Designing a minibinder against a UspA domain-containing protein

The target is a UspA domain-containing protein from Actinomycetota.

Target sequence: MNERQSVSSISRPILIAYDGSDFAKAAVREAADLFRGIRKAVVVTVFEPFASIPFFGAAGLPVEQKTAEELLHALRAGAERTAAEGCELARDGGLDAEPAVLEGTPVWEGIVNAAEEHDADLLVIGSRGLSGIKHVVLGSVAAAVAQHSRRSVLICHQR

Starting binder: MEKKEYDYLLKLDDGKPFKIKAIVEDGKIKTITMEDEDGNKILPYENKSAKEIYNRIIEKLEKQ

Predicted starting complex, target first:
């Protein structure tokens, strides 16, 4: 009891959902403005896999329509480029950020799961708008994340 | 002369969401309020986590 050094607060990261949209870019800049020098961040892009690809196992597939594995690799690679873009934007704003990619269907569930995997205590998401009536202006992903997340959620909009 | 409006929706863990609304005119915060889902004004000092984010928003807006 009397031997305790000051208990270090382990700062859990914030998680920033990023899909490359202008709203997501604004959210990244907002997160940087609010948290640079204070919190680490993970910029996550979720991609949806194809549930079934009719060309898998079929003979004679064109080169650009190869196996489902090659198509999923291309989708993952695109998501990696998107996450890297968002991470670079966060870093330009002074935020200590790293990129992450996660496969998930639906996208909102992937975002919630990513926050759990990274032990983030705050999710930051951009929105088309917060004015007007109810959830109709939030966009389905942001609304679903706010509804289903057990971790804190900040949704940002600058008019 | 210049007016900017900022809206944030904040949900703390499993709590109900609330809005933080700020109006900035000529680089100064004109108003900043917290509202529940029904639009009723609420006090930021009753929740420590909300107070922390609220204060970070004020600090950010005052630096612009």
């Amino acid at each position: 009891m009397n031997e305790r050094q000051s208990v270090s607060s382990i700062s859990r990261p914030i998680l920033i959902a990023y899909d490359g949209s202008d709203f997501a870019k604004a959210a990244v800049r907002e997160a940087a403005d609010l948290f640079r020098g204070i919190r680490k961040a993970v910029v996550v892009t979720v991609f949806e896999p194809f549930a079934s690809i009719p060309f898998f196992g079929a003979a004679g597939l064109p080169v650009e329509q190869k196996t489902a594995e090659e198509l999923l690799h291309a989708l993952r690679a695109g998501a990696e480029r998107t996450a890297a873009e968002g991470c670079e934007l966060a870093r330009d704003g002074g935020l200590d950020a790293e990129p992450a990619v996660l496969e998930g269907t639906p996208v909102w569930e992937g975002i919630v799961n990513a926050a759990e995997e990274h032990d983030a205590d705050l999710l930051v998401i951009g929105s088309r708008g917060l004015s007007g009536i109810k959830h109709v202006v939030l966009g389905s992903v942001a609304a679903a994340v706010a509804q289903h997340s057990r971790r804190s959620v900040l949704i940002c909009h600058q008019r | 002369m210049e007016k900017k409006e900022y809206d944030y929706l904040l949900k703390l863990d499993d709590g109900k969401p609330f809005k933080i609304k700020a109006i900035v005119e000529d680089g100064k915060i004109k108003t900043i309020t917290m509202e529940d889902e029904d639009g009723n004004k609420i006090l930021p000092y009753e929740n420590k986590s909300a107070k922390e984010i609220y204060n970070r928003i004020i600090e950010k807006l005052e630096k612009q």

All structures here are computer models, and every effect on binding is predicted from them rather than measured.

Q: Round 1 tries Y6L+Y8F in the binder's first strand. Tyr6 rests on target Gln158, while Tyr8 hydrogen-bonds to target Glu30 and lies against Leu154 and Cys156. What happens?

A: Predicted affinity is far lower, and the binder cannot be placed reliably. Phenylalanine lacks the hydroxyl that bonded to Glu30, a plausible cause, though Y6L may contribute.

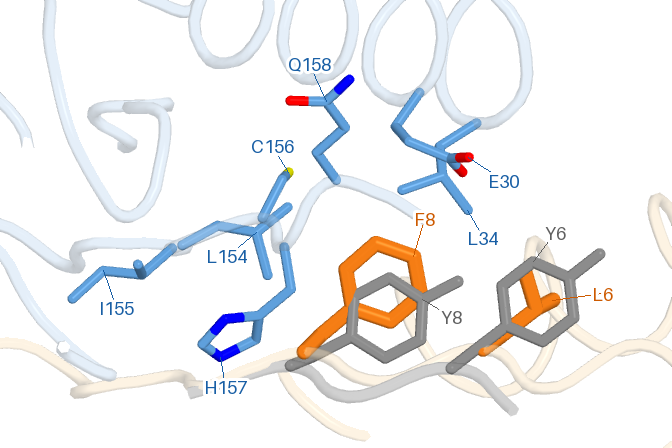
Y6L+Y8F near target Glu30, Leu154, Cys156 and Gln158, with old side chains gray, new ones orange and target residues blue. These views use one predicted model apiece and draw its polar contacts as dashes; the text counts only contacts that most of the models share.

Q: Round 2 applies Y8F+L10F to the starting design. Binder Leu10, like Tyr8, touches target Leu154. How does this pair fare?

A: The modelled interface deteriorates sharply, with no dependable binding position. The repeated loss of the hydroxyl casts suspicion on Y8F, but Phe10 could also crowd Leu154.

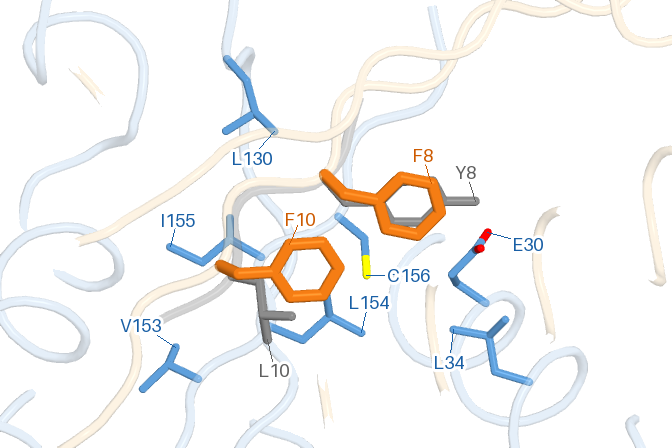
Y8F+L10F, overlaid on the earlier pose, near target Glu30 and Leu154.

Q: Round 3 makes D13M+D14A in a binder loop. Asp13 hydrogen-bonds to target Ser152, and Asp14 forms a salt bridge with target Arg150. What follows?

A: Predicted affinity is much lower, and no convincing complex emerges. Nonpolar side chains probably suit this polar, positively charged target loop poorly.

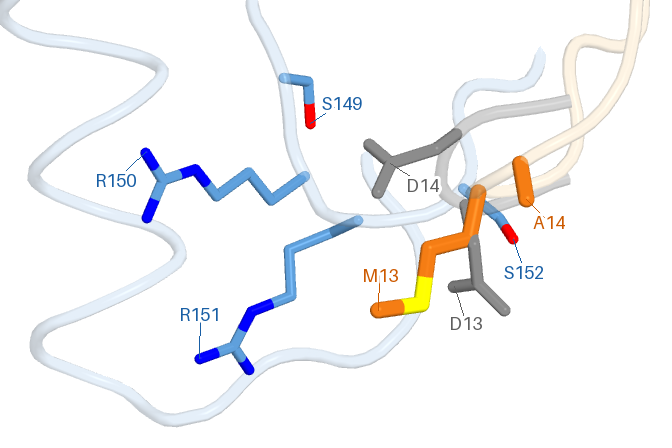
D13M+D14A beside target Arg150, Arg151 and Ser152.

Q: Round 4 tests L43P+S49M. Neither Leu43, in a binder loop, nor Ser49, in its helix, touches the target consistently. Does anything change?

A: The modelled interface improves, making this the best design so far. Met49 reaches target Asp121 and Leu122, while Pro43 makes no lasting contact. Binder Glu52 gains a salt bridge to target Arg39, and binder Asp13 and Arg56 meet target Arg151 and Leu34, respectively, though some contacts in and just after the first strand disappear. Methionine's nonpolar reach is a likely benefit, but cannot be separated from the proline's effect.

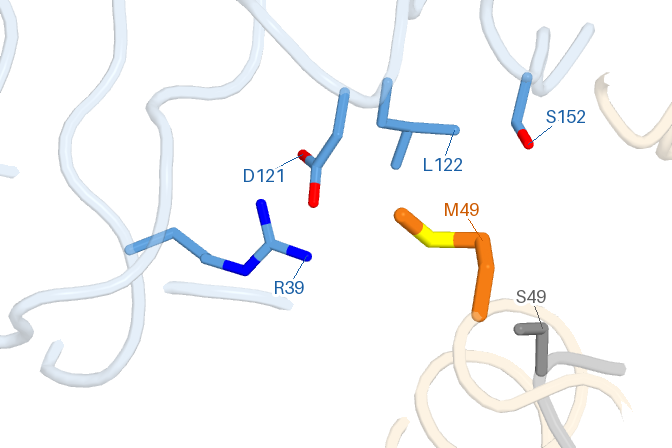
S49M near target Arg39, Asp121 and Leu122.

Q: Round 5 adds D13T+M49Y to that design. Binder Asp13 touches target Arg151 and bonds through its backbone to Ser152; Met49 lies against target Asp121 and Leu122. What is the effect?

A: Predicted affinity is lower. Thr13 keeps Arg151 but loses the hydrogen bond, Tyr49 only grazes the target, and binder Arg56 leaves target Leu34. A rigid ring may fit less well than flexible methionine, although either substitution could be responsible.

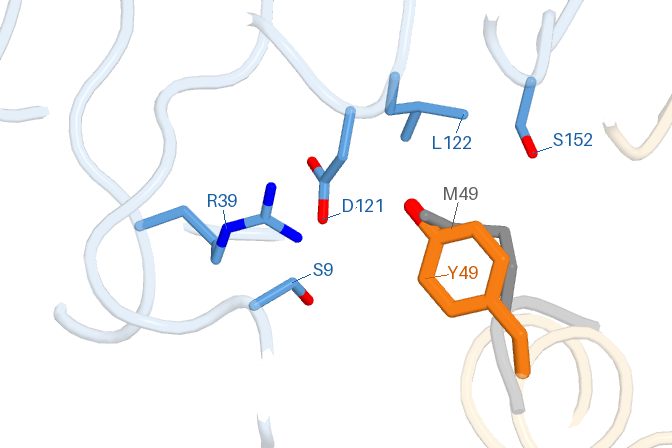
M49Y near target Asp121, Leu122 and Ser152.

Q: Round 6 tries Y6F+R56K. Binder Tyr6 now just brushes target Arg159, while Arg56, in the binder's helix, lies across target Leu34, Phe35 and Ile38. How does the design respond?

A: The modelled interface deteriorates. Phe6 has no persistent contact, and Lys56 keeps Leu34 and Ile38 but loses Phe35. Since the charge is preserved, arginine's length and flat tip may be what this hydrophobic patch favors.

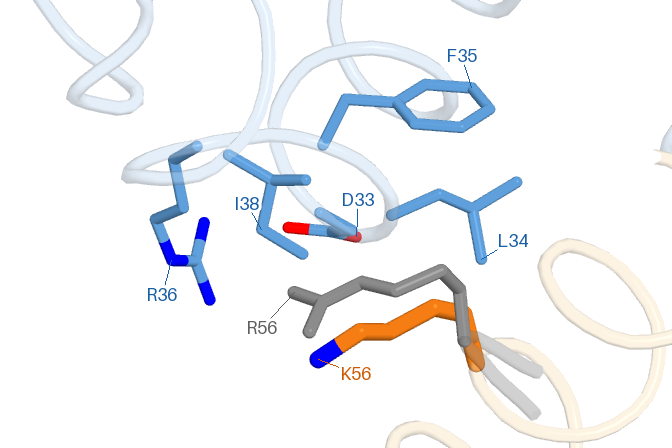
R56K beside target Leu34, Phe35 and Ile38.

Q: Round 7 combines R56K+Q64R. Arg56 covers that same patch, and Gln64, at the binder's end, has no regular target partner. What results?

A: Predicted affinity is lower than for the best design so far. Lys56 again misses target Phe35, and Arg64 finds no stable contact. This strengthens the case for Arg56, although R56K is not tested alone.

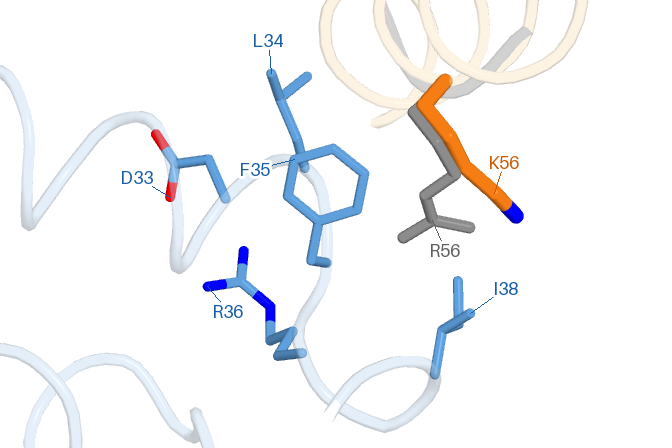
R56K with target Asp33, Leu34, Phe35 and Ile38.

Q: Round 8 makes L10W+E52D. Binder Leu10 sits against target Leu154, and Glu52, in the helix, pairs with target Arg39. What happens?

A: The modelled interface deteriorates greatly, leaving the binder's placement uncertain. Tryptophan may be too bulky, aspartate may be too short to reach Arg39, or both.

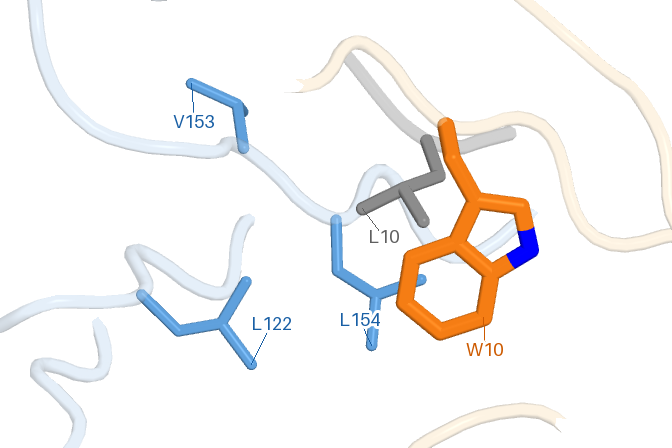
L10W near target Leu122, Val153 and Leu154.

Q: Round 9 tests L9A+K60Q. Leu9, in the binder's first strand, meets target Ile155 through packing and backbone hydrogen bonding. Lys60, in its helix, forms salt bridges with target Glu30 and Asp33 and touches Leu34. How does this variant compare?

A: Its predicted affinity is lower. Ala9 retains only the backbone bond, Gln60 merely rests on Asp33, and binder Tyr8 loses target Leu154. Reduced nonpolar packing and lost charge pairing are both plausible costs.

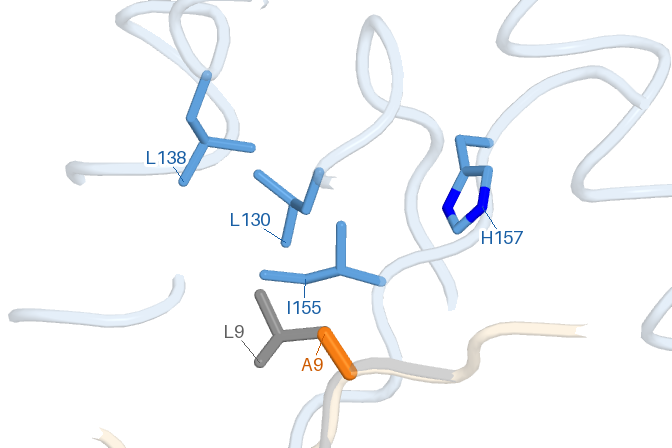
L9A near target Leu130, Leu138 and Ile155.

Q: Round 10 tries L9I+L10N, replacing the binder leucines that contact target Ile155 and Leu154. What is the outcome?

A: Predicted affinity is far lower. The binder shifts: Ile9 bonds to the backbone of target Val153 instead of Ile155, Asn10 only skims target Ser152, and Tyr8 loses target Glu30, which binder Lys4 picks up. The strand appears to slip along its partner, perhaps because polar asparagine is a poor match for Leu154.

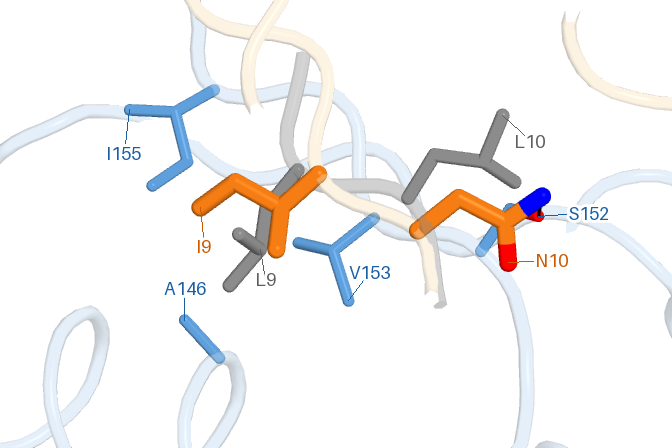
L9I+L10N near target Ser152, Val153 and Ile155, with the old binder overlaid on the new pose.

Q: Round 11 makes K11L+L12Y in the same strand. Lys11 hydrogen-bonds to the backbones of target Ala146, Ser149 and Val153, while Leu12 brushes target Ser152. What follows?

A: The modelled interface deteriorates markedly. Leu11 packs against target Ala146, Val153 and Ile155, but keeps only the hydrogen bonding to Val153. Tyr12 hardly engages Ser152, and binder Asp13 loses its bond there. Extra packing apparently fails to replace lysine's polar contacts, though Tyr12 may also disturb the adjoining loop.

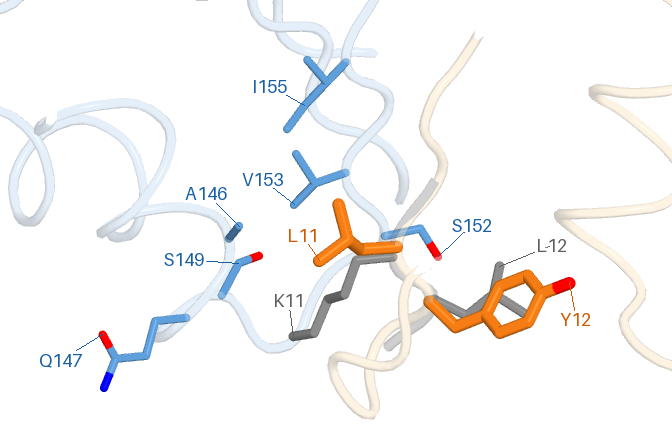
K11L+L12Y near target Ala146, Ser149, Ser152 and Val153.

Q: Round 12 tests E5A+L12F, also in the first strand. Glu5 lightly touches target Arg159, as Leu12 does target Ser152. What is the effect?

A: Predicted affinity is much lower. Ala5 still grazes Arg159, Phe12 settles against Ser152, and binder Asp13 loses target Arg151. These small changes do not explain so large a drop, though both aromatic replacements of Leu12 coincide with a lost Asp13 contact.

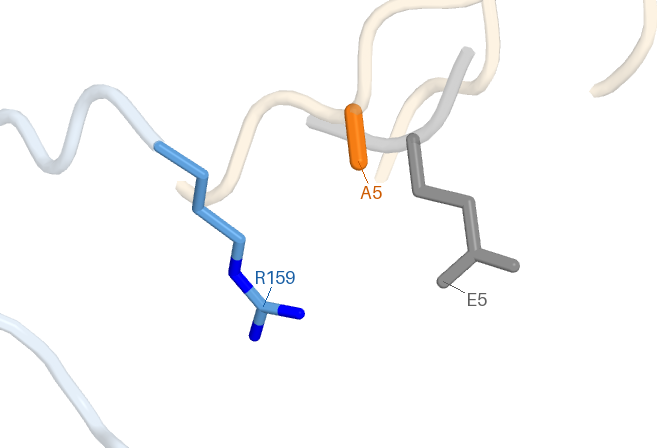
E5A beside target Arg159.

Q: Round 13 tries D13S+I57R. Binder Asp13 contacts target Arg151 and Ser152, and Ile57, in the helix, just reaches target Leu34. How does it fare?

A: The modelled interface deteriorates severely, with no trustworthy arrangement of the chains. Serine removes a negative charge beside target arginines, and Arg57 puts a charge near a nonpolar surface; either could be costly.

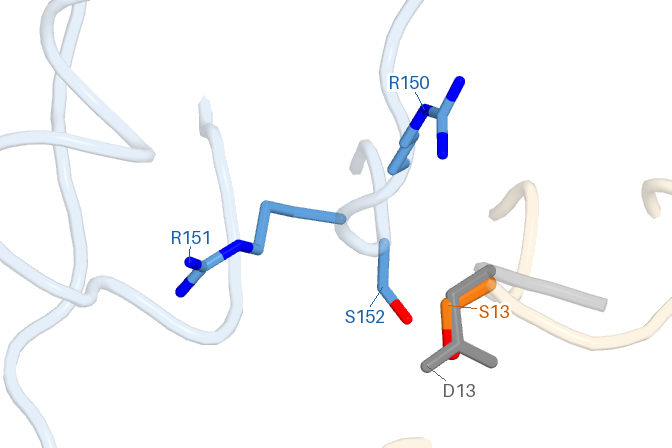
D13S beside target Arg150, Arg151 and Ser152.

Q: Round 14 makes K48P+I53V in the binder's helix. Lys48 has no sustained target contact, and Ile53 rests on target Leu122. What happens?

A: Predicted affinity is higher, and this becomes the best design so far. Val53 sits against target Leu154, while Pro48 stays off the interface. Binder Asp7 regains its backbone bond to target His157, and Tyr8 its contact with target Cys156. The smaller valine may let the strand seat better, or proline may steady the helix's start.

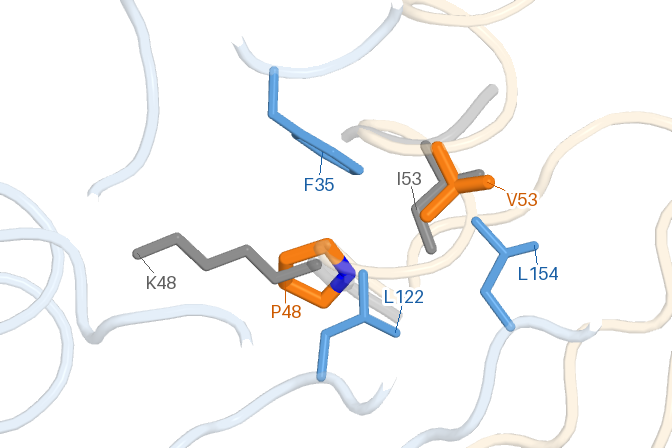
K48P+I53V with target Phe35, Leu122 and Leu154.

Q: Round 15 adds F18L+E35K to that design. Binder Phe18 and Glu35, in the second and third strands, have no consistent target contacts. What results?

A: The modelled interface improves, and both substitutions are kept. Neither new residue engages the target, so contacts do not explain the gain. An effect on the binder's own fold or charge is possible.

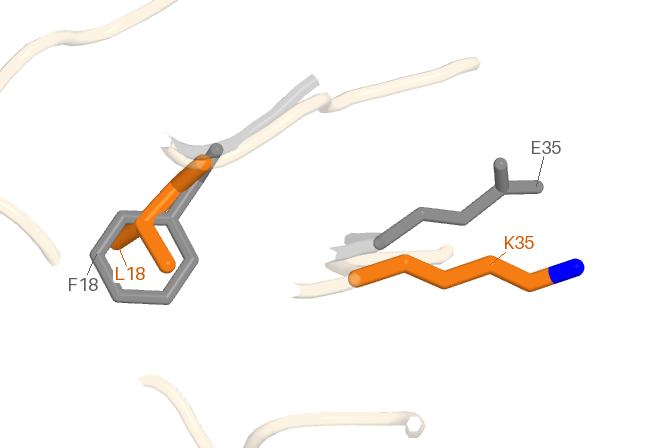
F18L+E35K, with no target residue close enough to draw.

Q: Round 16 tests I32M+K51Q. Ile32, in the binder's third strand, and Lys51, in its helix, both lack steady target partners. Does anything change?

A: Predicted affinity is about the same, and the substitutions are not kept. Met32 and Gln51 also stay off the interface, which may be why they are tolerated.

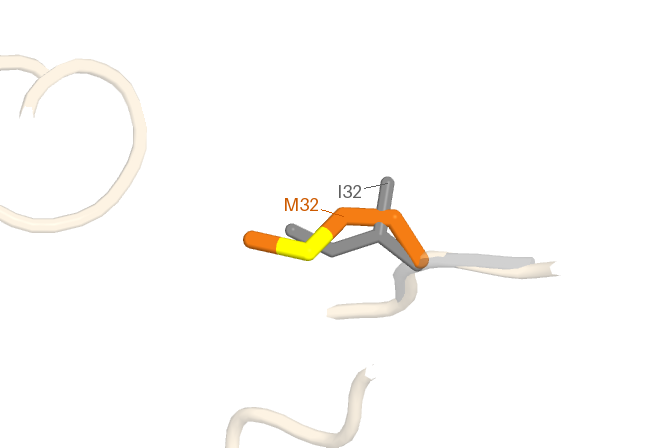
I32M, with no target residue near enough to show.

The best design overall comes from round 15 and carries F18L+E35K+L43P+K48P+S49M+I53V. Its complex is modelled with confidence, and its predicted affinity is far higher than the starting binder's.

Final binder: MEKKEYDYLLKLDDGKPLKIKAIVEDGKIKTITMKDEDGNKIPPYENPMAKEVYNRIIEKLEKQ

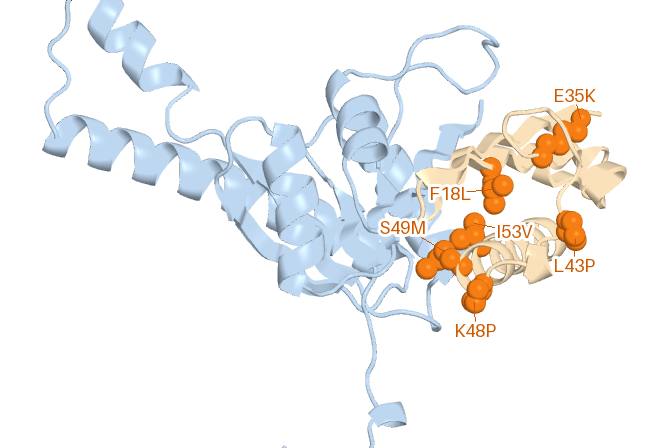
The whole final complex, with the target pale blue, the binder pale orange and side chains that differ from the start as orange spheres.

The predictions favor a binder strand whose backbone, at Asp7, Leu9 and Lys11, pairs with target His157, Ile155 and Val153. Along it, they favor Tyr8 with its hydroxyl toward target Glu30, leucines at 9 and 10 against target Ile155 and Leu154, and Lys11 reaching the backbone of target Ala146. An acidic loop follows, with Asp13 beside target Arg151 and Ser152.

On the binder's helix, they favor flexible Met49 against target Leu122, compact Val53 against target Leu154, and Arg56 and nonpolar Ile57 on the patch around target Leu34. Binder Glu52 and Lys60 flank this region with charges that complement target Arg39 and Glu30.

The predictions discourage aromatics at binder positions 10, 12 and 49, a polar residue at 10, shorter side chains at 9, 52 and 56, and removal of the polar groups at 8, 11, 13 and 60. Because every substitution comes paired with another, these individual preferences remain inferences.